# Side-chain replacements in a minibinder against a DUF2325 protein

The binder covers a largely hydrophobic surface of a DUF2325 domain-containing protein from Bacillota, formed by β-strands and a neighbouring helix. Around it lie loops bearing lysine, arginine and aspartate. The 81-residue minibinder meets this surface mainly through three strands and their adjoining loops.

Target sequence: MSIVVIGGDHLGSIEKNLYAVGVQELTHISGRNSPAKAKLAISKKTDAVLVLTDYINHNTAAMAKNLAKAHSIPLIFAKRSWTSVAEKLKSEGIIGR

Starting binder: MRILVFRIRDEDGEPQYLAFEVDDEGNIVAALLFPDTEADIEAFFAEFADEEEFIEAFIEALSPGEQRRWRRLLREWRRRR

Co-folded model of the target and the binder:
């Protein structure tokens, strides 16, 4: 399973827990290493794009969900905690239990 | 090619721009994340200086207020070059 994680300075325990639940390839884009150097290409082999943020409005979440429904790469927004990440990944069917 | 731009916040609560490039089938094919500061916006202009169509598409994906801000910054950046 391949996941792209966007946001956060450091993943901390989130990285370890992602590997523990079956992630084999993890790519992390941190905006803190500004300026952005280049666009990161997202492979069609990617199973999910996970965005870590403590803030998102309803329109952004709805737009992201509609985009994910239309095509195969889920776009998931979660807070920067394993509890939030795990809940979102489970609710989107990315991980079990 | 479409561009979607989201404003998110980092762990310190500081705003960031998150942009996705989406192909005609709706797949996410690229992502870009950078802080919402004038220095980082100017770095965006410098990085994509040879891709004027990308810069315009990015600005058009912003809210009207952000579009006015970004166009002002683009004009100022071009004058200083």
């Amino acid at each position: 399973m391949s996941i792209v994680v966007i946001g956060g300075d450091h993943l901390g325990s989130i990285e370890k827990n992602l590997y523990a639940v079956g992630v084999q390839e993890l790519t992390h884009i941190s905006g803190r290493n500004s300026p952005a150097k280049a666009k990161l290409a997202i492979s069609k082999k990617t199973d999910a794009v996970l965005v870590l943020t403590d803030y998102i409005n309803h329109n952004t979440a709805a737009m992201a969900k509609n985009l994910a429904k239309a095509h195969s790469i889920p776009l998931i927004f979660a807070k920067r905690s394993w509890t939030s990440v795990a809940e979102k990944l489970k609710s989107e069917g990315i991980i079990g239990r | 090619m479409r561009i979607l731009v989201f404003r998110i916040r980092d762990e310190d609560g500081e705003p960031q721009y998150l942009a996705f490039e989406v192909d005609d089938e709706g797949n996410i094919v690229a992502a870009l994340l950078f802080p919402d500061t004038e220095a980082d916006i100017e770095a965006f202009f410098a990085e994509f200086a040879d891709e004027e169509e990308f810069i315009e598409a990015f600005i058009e994906a912003l809210s009207p207020g952000e579009q006015r801000r970004w166009r002002r910054l683009l004009r100022e950046w071009r004058r200083r070059r």

All structures and outcomes here come from a structural model, so they are plausible predictions that no measurement has confirmed. Each variant is made from, and compared with, the parent, meaning the best design so far.

## 1. R9K and S63P

Binder R9, in the first strand, lies against target Y55 and hydrogen-bonds through its backbone to T53. Binder S63, in a loop, has no lasting target contact.

Predicted binding is essentially unchanged, and the parent stays. K9 keeps both contacts and adds a backbone bond to target R80, while binder L4 and V22 lose packing on the target helix. Lysine appears to be an adequate stand-in for arginine.

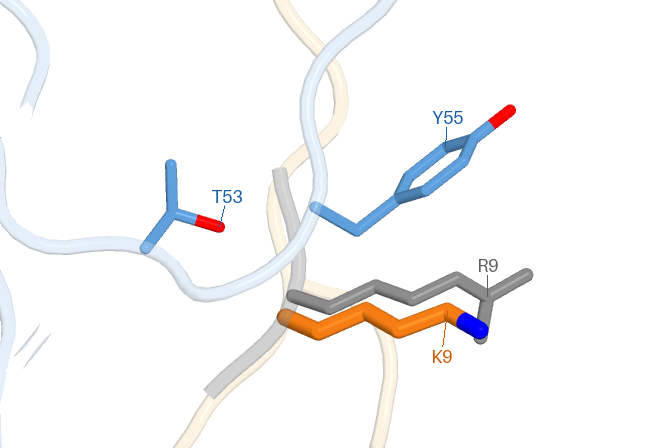
R9K beside target T53 and Y55, with the old side chain in gray, the new one in orange and target residues in blue. Here and below, any dashes link polar atoms that lie close in one sampled model; the text follows the consensus of the predictions, so the two can differ.

## 2. E11Q and L32P

The binder's loop residue E11 touches target R80 and the like-charged D9. Binder L32, in the third strand, only grazes target A38 and K39.

This variant is expected to be a much weaker binder and is dropped. It cannot be placed reliably on the target. Proline lacks an amide hydrogen and may distort the strand just where binder A31 pairs with target L40, though E11Q could also contribute.

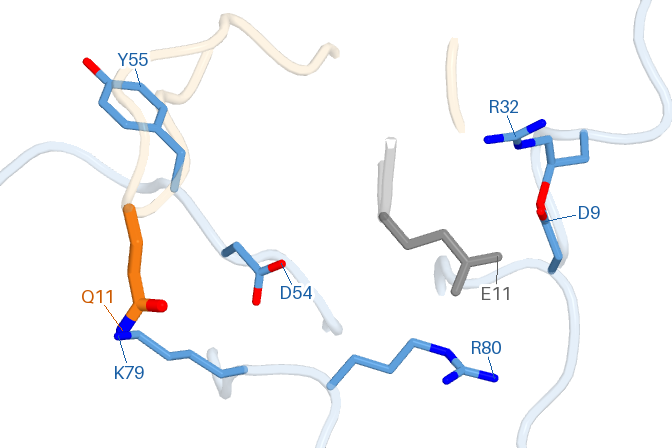
E11Q, overlaid on the parent's pose, near target D9, D54 and R80.

## 3. F6L and A43I

Binder F6 projects from the first strand onto target T60, A64 and F77. A43, in the binder's first helix, makes no consistent contact.

The pair is predicted to weaken binding greatly, so the parent stands. No dependable bound arrangement emerges to explain why. One replacement shrinks an interface side chain and the other puts a bulkier, β-branched one into a helix, and this variant cannot separate their effects.

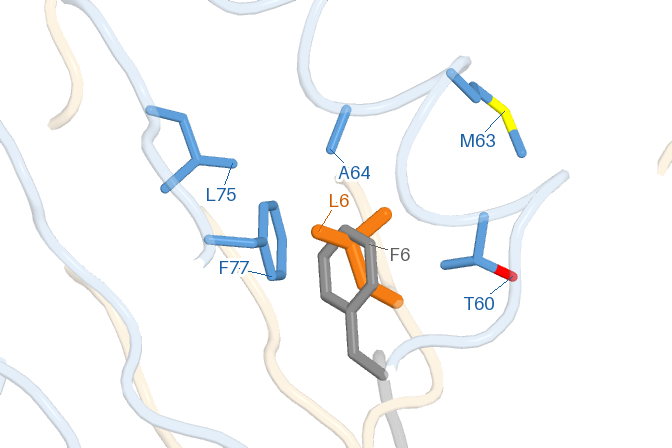
F6L among target T60, M63, A64 and F77.

## 4. F48D and E51L

Both binder residues engage target K39: F48 packs against it from the first helix, and E51 forms a salt bridge from the following loop.

Weaker binding is predicted, and neither replacement is kept. L51 still touches the lysine but cannot pair with its charge, D48 only brushes target K37 and A38, and binder I8 loses target T53. The lysine probably benefits from having both nonpolar cover along its stem and a carboxylate at its tip.

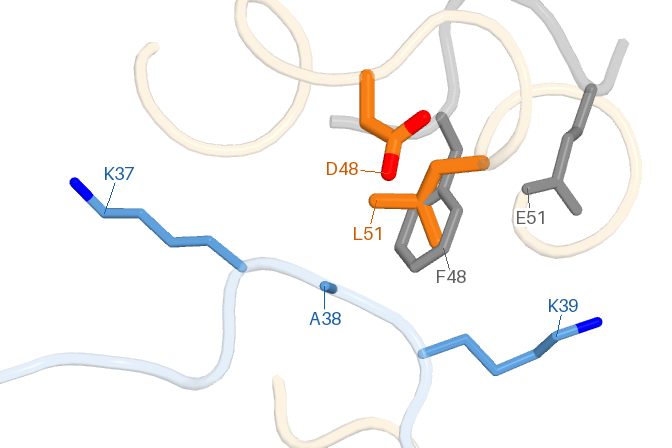
F48D and E51L near target K37, A38 and K39, with the parent overlaid on the new pose.

## 5. R9T and E47D

Binder R9 contacts target T53 and Y55, while E47, in the binder's first helix, rests against target K37.

The variant is expected to bind about as well as the parent, which is retained. T9 gives up Y55 but keeps the backbone bond to T53 and also hydrogen-bonds to it through its side chain. The shorter D47 touches target A36 and bonds to its backbone. These exchanges may roughly cancel.

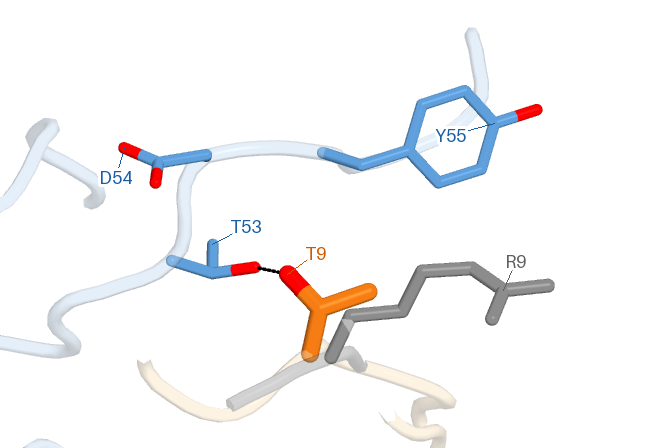
R9T with target T53, D54 and Y55.

## 6. R9H and F54K

Binder R9, which leans on target Y55, is replaced together with F54, a second-helix residue touching target K39.

The replacements leave predicted binding about level and are not carried forward. H9 preserves the arginine's contacts, consistent with a position that works mostly through its backbone. K54 brings a positive charge close to target K39, while binder L32 gains contact with target P35. The flexible lysine may be able to limit the repulsion.

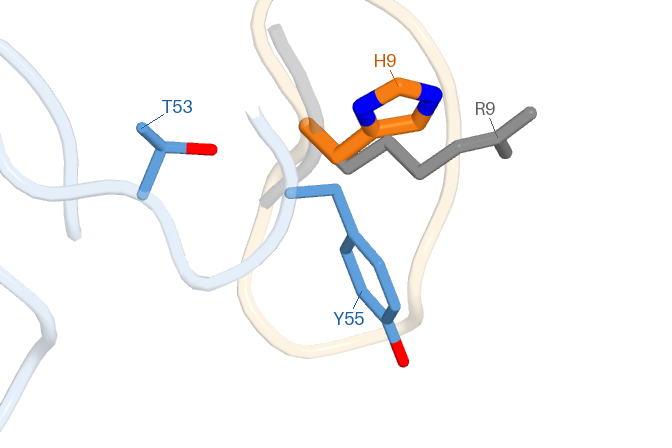
R9H next to target T53 and Y55.

## 7. L18I and F48D

Binder L18, in the second strand, sits on the target's strand residues I6 and V51. Binder F48 covers target K39.

A far weaker binder is expected, and the variant is discarded. Its position on the target is uncertain. F48D also appears in the milder setback of variant 4, so isoleucine's branching near the backbone may add a poor fit at position 18, although neither replacement is tested alone.

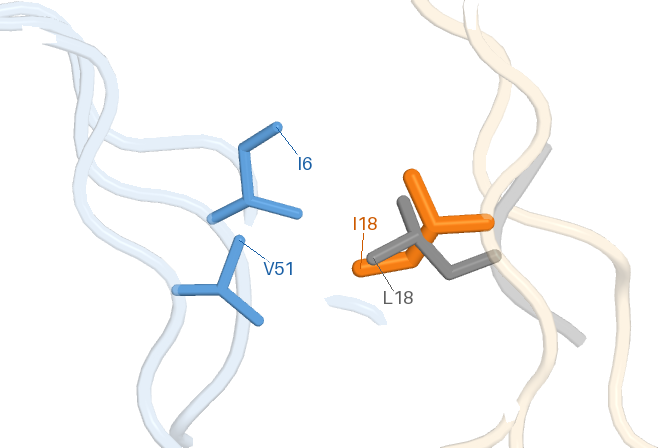
L18I facing target I6 and V51.

## 8. A31Y and L32W

In the binder's third strand, A31 pairs backbone to backbone with target L40, and L32 lightly touches target A38 and K39.

Together these replacements are predicted to weaken binding, and the parent remains. Y31 keeps the backbone bond and packs against target I29, L40 and I42. W32 lies on target K39, and binder Q16 gains a bond to the backbone of target G31. The added contacts do not explain the loss; perhaps the large rings strain the strand pairing.

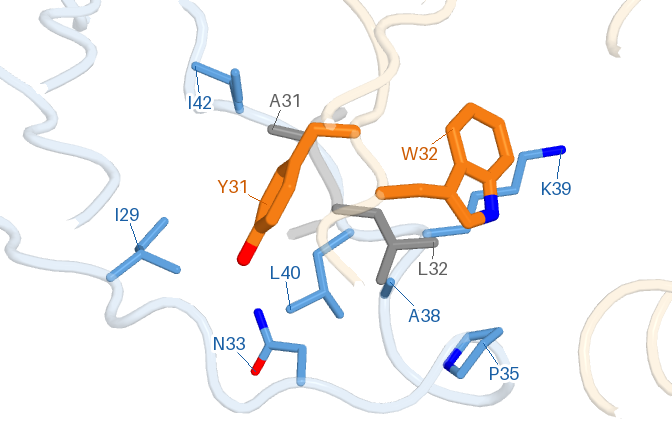
A31Y and L32W among target I29, K39, L40 and I42.

## 9. D10Y and E11Y

In the loop after the binder's first strand, D10 forms a salt bridge with target R32. Its neighbour E11 touches target R80 and sits close to the negative charge of target D9.

This variant is expected to be a stronger binder, and it becomes the parent. Y10 nestles against target G8, L52, T53, D54 and R80, hydrogen-bonding to the backbones of G8 and L52. Y11 rests on target D54 and bonds to it through its own backbone, and binder R9 gains a backbone pairing with D54. Binder D12 switches its salt bridge from target R32 to R80, though it also nears the like-charged D54.

Tyrosine plausibly suits this site by combining a packing ring with a hydrogen-bonding hydroxyl. Removing an acid beside target D9 may help too.

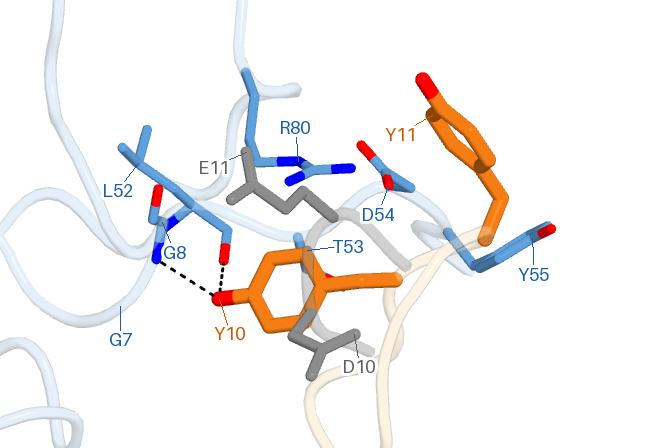
D10Y and E11Y with target G8, L52, T53, D54 and R80.

## 10. Y10H and D12W

Binder Y10 is tucked against the target and bonded to the backbones of its G8 and L52. Binder D12, in the same loop, pairs with target R80.

Predicted binding weakens, so the parent is kept. H10 retains only packing against R80, and W12 finds no stable partner. Histidine may be too short to reproduce the tyrosine's bonds, and the lost salt bridge could add to the cost.

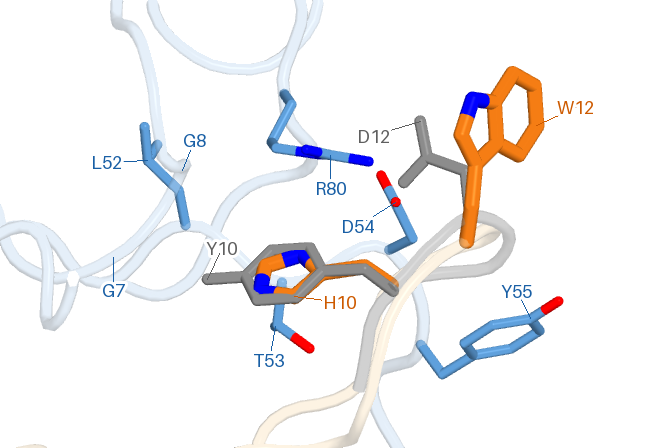
Y10H and D12W near target G8, L52, D54 and R80.

## 11. F6L and P35R

In the current parent, binder F6 touches target T60, M63 and F77. Binder P35, in the third strand, has no persistent contact.

The combination is predicted to strengthen binding, and both replacements pass into the new parent. L6 keeps M63 and F77, while R35 just reaches target G31. Binder I28 and A31 lose contact with target I42, and binder G26 loses its bond to target S72, so the contacts offer little explanation.

Removing proline may make the strand more regular. Since F6L is acceptable here, the setback in variant 3 more likely reflects A43I or the different parent.

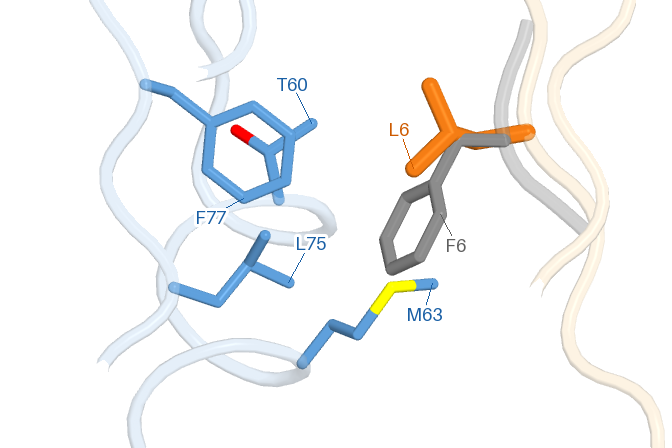
F6L beside target T60, M63, L75 and F77.

## 12. R35E and F54D

Binder R35 skims target G31, and binder F54 packs against target K39.

The result is expected to be a weaker binder and is set aside. E35 gains a salt bridge with target R32, but D54 on the binder makes no lasting contact, despite a charge that could suit K39. Other contacts shift: binder L6 trades target M63 for T60, I28 leaves target L67, and Y10 loses its bond to target L52. Variant 6 tolerates losing F54, so the cost may lie in the added acids or these wider shifts.

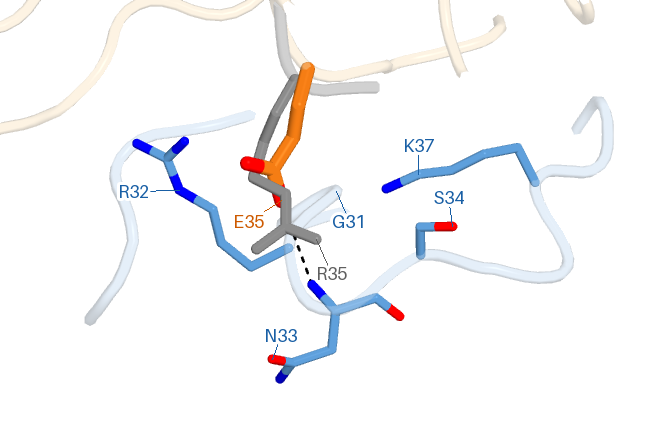
R35E by target G31, R32 and N33.

## 13. L18S and D40M

Binder L18 covers target I6 and V51, while D40, in the binder's first helix, touches target P35.

Binding is predicted to weaken sharply, and the parent is unchanged. The model gives no trustworthy complex. Small, polar serine would probably leave the hydrophobic patch poorly covered, though methionine at position 40 may share responsibility.

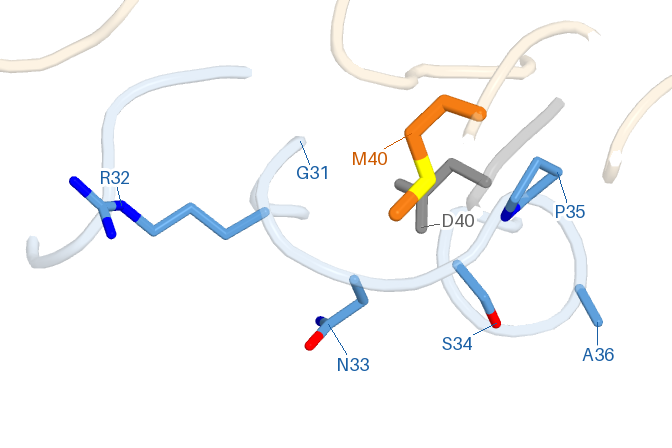
D40M beside the target loop from G31 to A36.

## 14. L18F and F20L

These side chains are neighbours on the binder's second strand. L18 touches target I6 and V51, and F20 spans target I6, V49 and L75.

The swap is expected to give a much weaker binder and is not adopted. F18 keeps both partners, but L20 reaches only L75. Binder L4 and L6 also lose target M63, and V22 loses target L67, despite some gains elsewhere. With overall composition unchanged, the placement of hydrophobic bulk appears to matter.

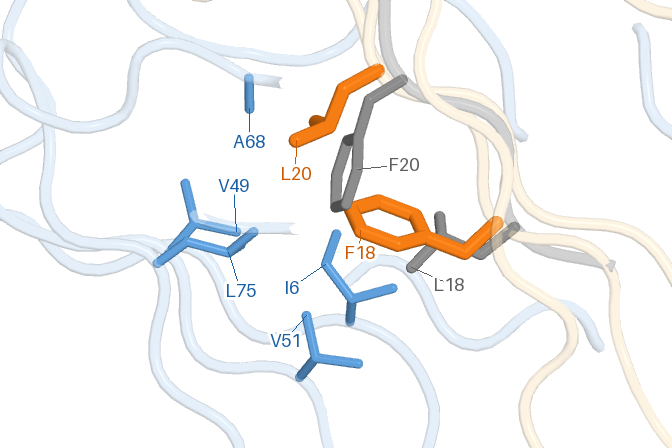
L18F and F20L against target I6, V49, V51 and L75.

## 15. V29L and A30F

In the binder's third strand, V29 shares a backbone hydrogen bond with target I42. A30 makes only glancing contact with target K39 through I42.

No real change in binding is predicted, and the parent stays. L29 preserves the bond, and F30 lies across target K39, L40 and A41. Binder I28 and A31 regain target I42, but packing of E21 on target K39 and of I28 on target L75 disappears. The added bulk seems merely to redistribute contact.

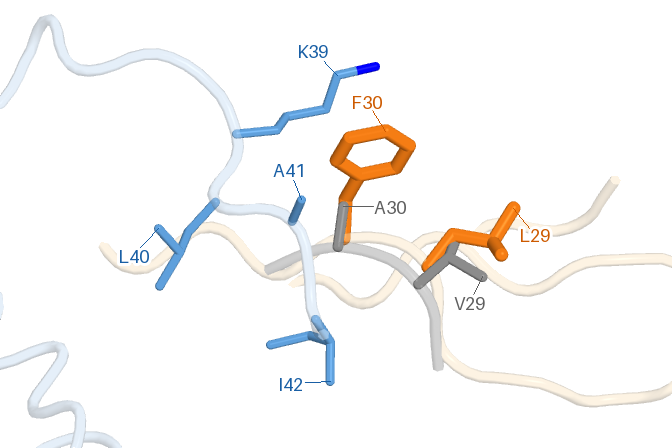
V29L and A30F along target K39, L40, A41 and I42.

## 16. Y10N and R35K

Binder Y10 bonds to the backbones of target G8 and L52 and also touches T53 and R80. Binder R35 sits at the edge of target G31.

These replacements are predicted to weaken binding and are not kept. N10 only brushes target D9, and K35 has no steady partner. Binder Y11 takes up contact with G8, L52 and T53, but both it and R9 lose their backbone bonds to target D54. The second tyrosine apparently fills the vacancy at the expense of the loop's alignment.

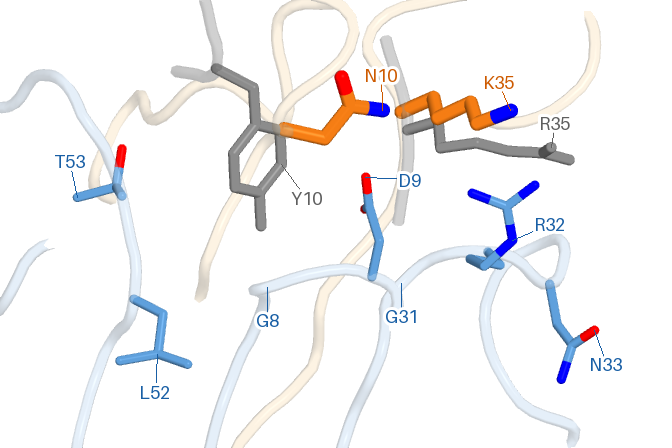
Y10N and R35K with target G8, D9, G31 and L52.

## The resulting design and what the target favors

The best design is variant 11, which carries F6L, D10Y, E11Y and P35R. It is expected to be a much stronger binder than the starting design, and its interface is modelled with confidence.

Final binder: MRILVLRIRYYDGEPQYLAFEVDDEGNIVAALLFRDTEADIEAFFAEFADEEEFIEAFIEALSPGEQRRWRRLLREWRRRR

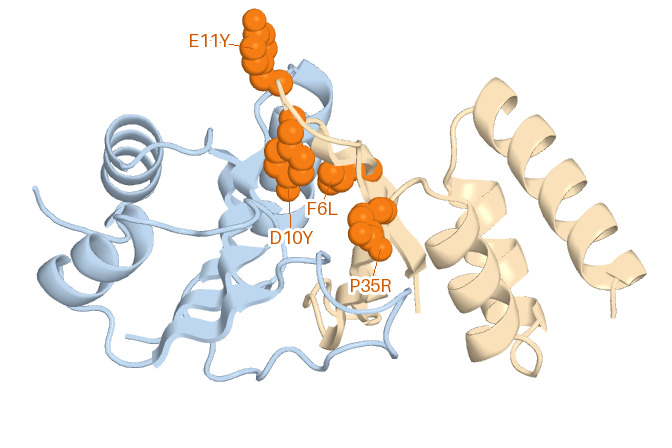
The final complex, with the target in pale blue, the binder in pale orange and side chains that differ from the start as orange spheres.

The predictions favor a closely fitted hydrophobic centre. Binder I8, L18 and F20 cover the target's strands, while L4, L6, V22 and I28 reach its helix at M63 and L67. Leucine at 18 and phenylalanine at 20 look worth preserving: every variant that alters L18 fares far worse, though always with a second replacement.

At the rim, the predictions favor tyrosines at binder positions 10 and 11, with Y10 bonding to the target backbone at G8 and L52. Binder positions 9, 29 and 31 supply backbone hydrogen bonds, and the first two tolerate the other side chains tried. Target K39 appears well served by nonpolar cover from binder F48 and the acids E21 and E51.

The modelled outcomes argue against proline in the binder's third strand, large rings at both 31 and 32, smaller polar residues at 10, and aspartate in place of the phenylalanines beside target K39. Bulk at binder position 43, whose alanine touches target P35 in the final complex, is also suspect. Because all replacements come in pairs, each of these preferences is an inference.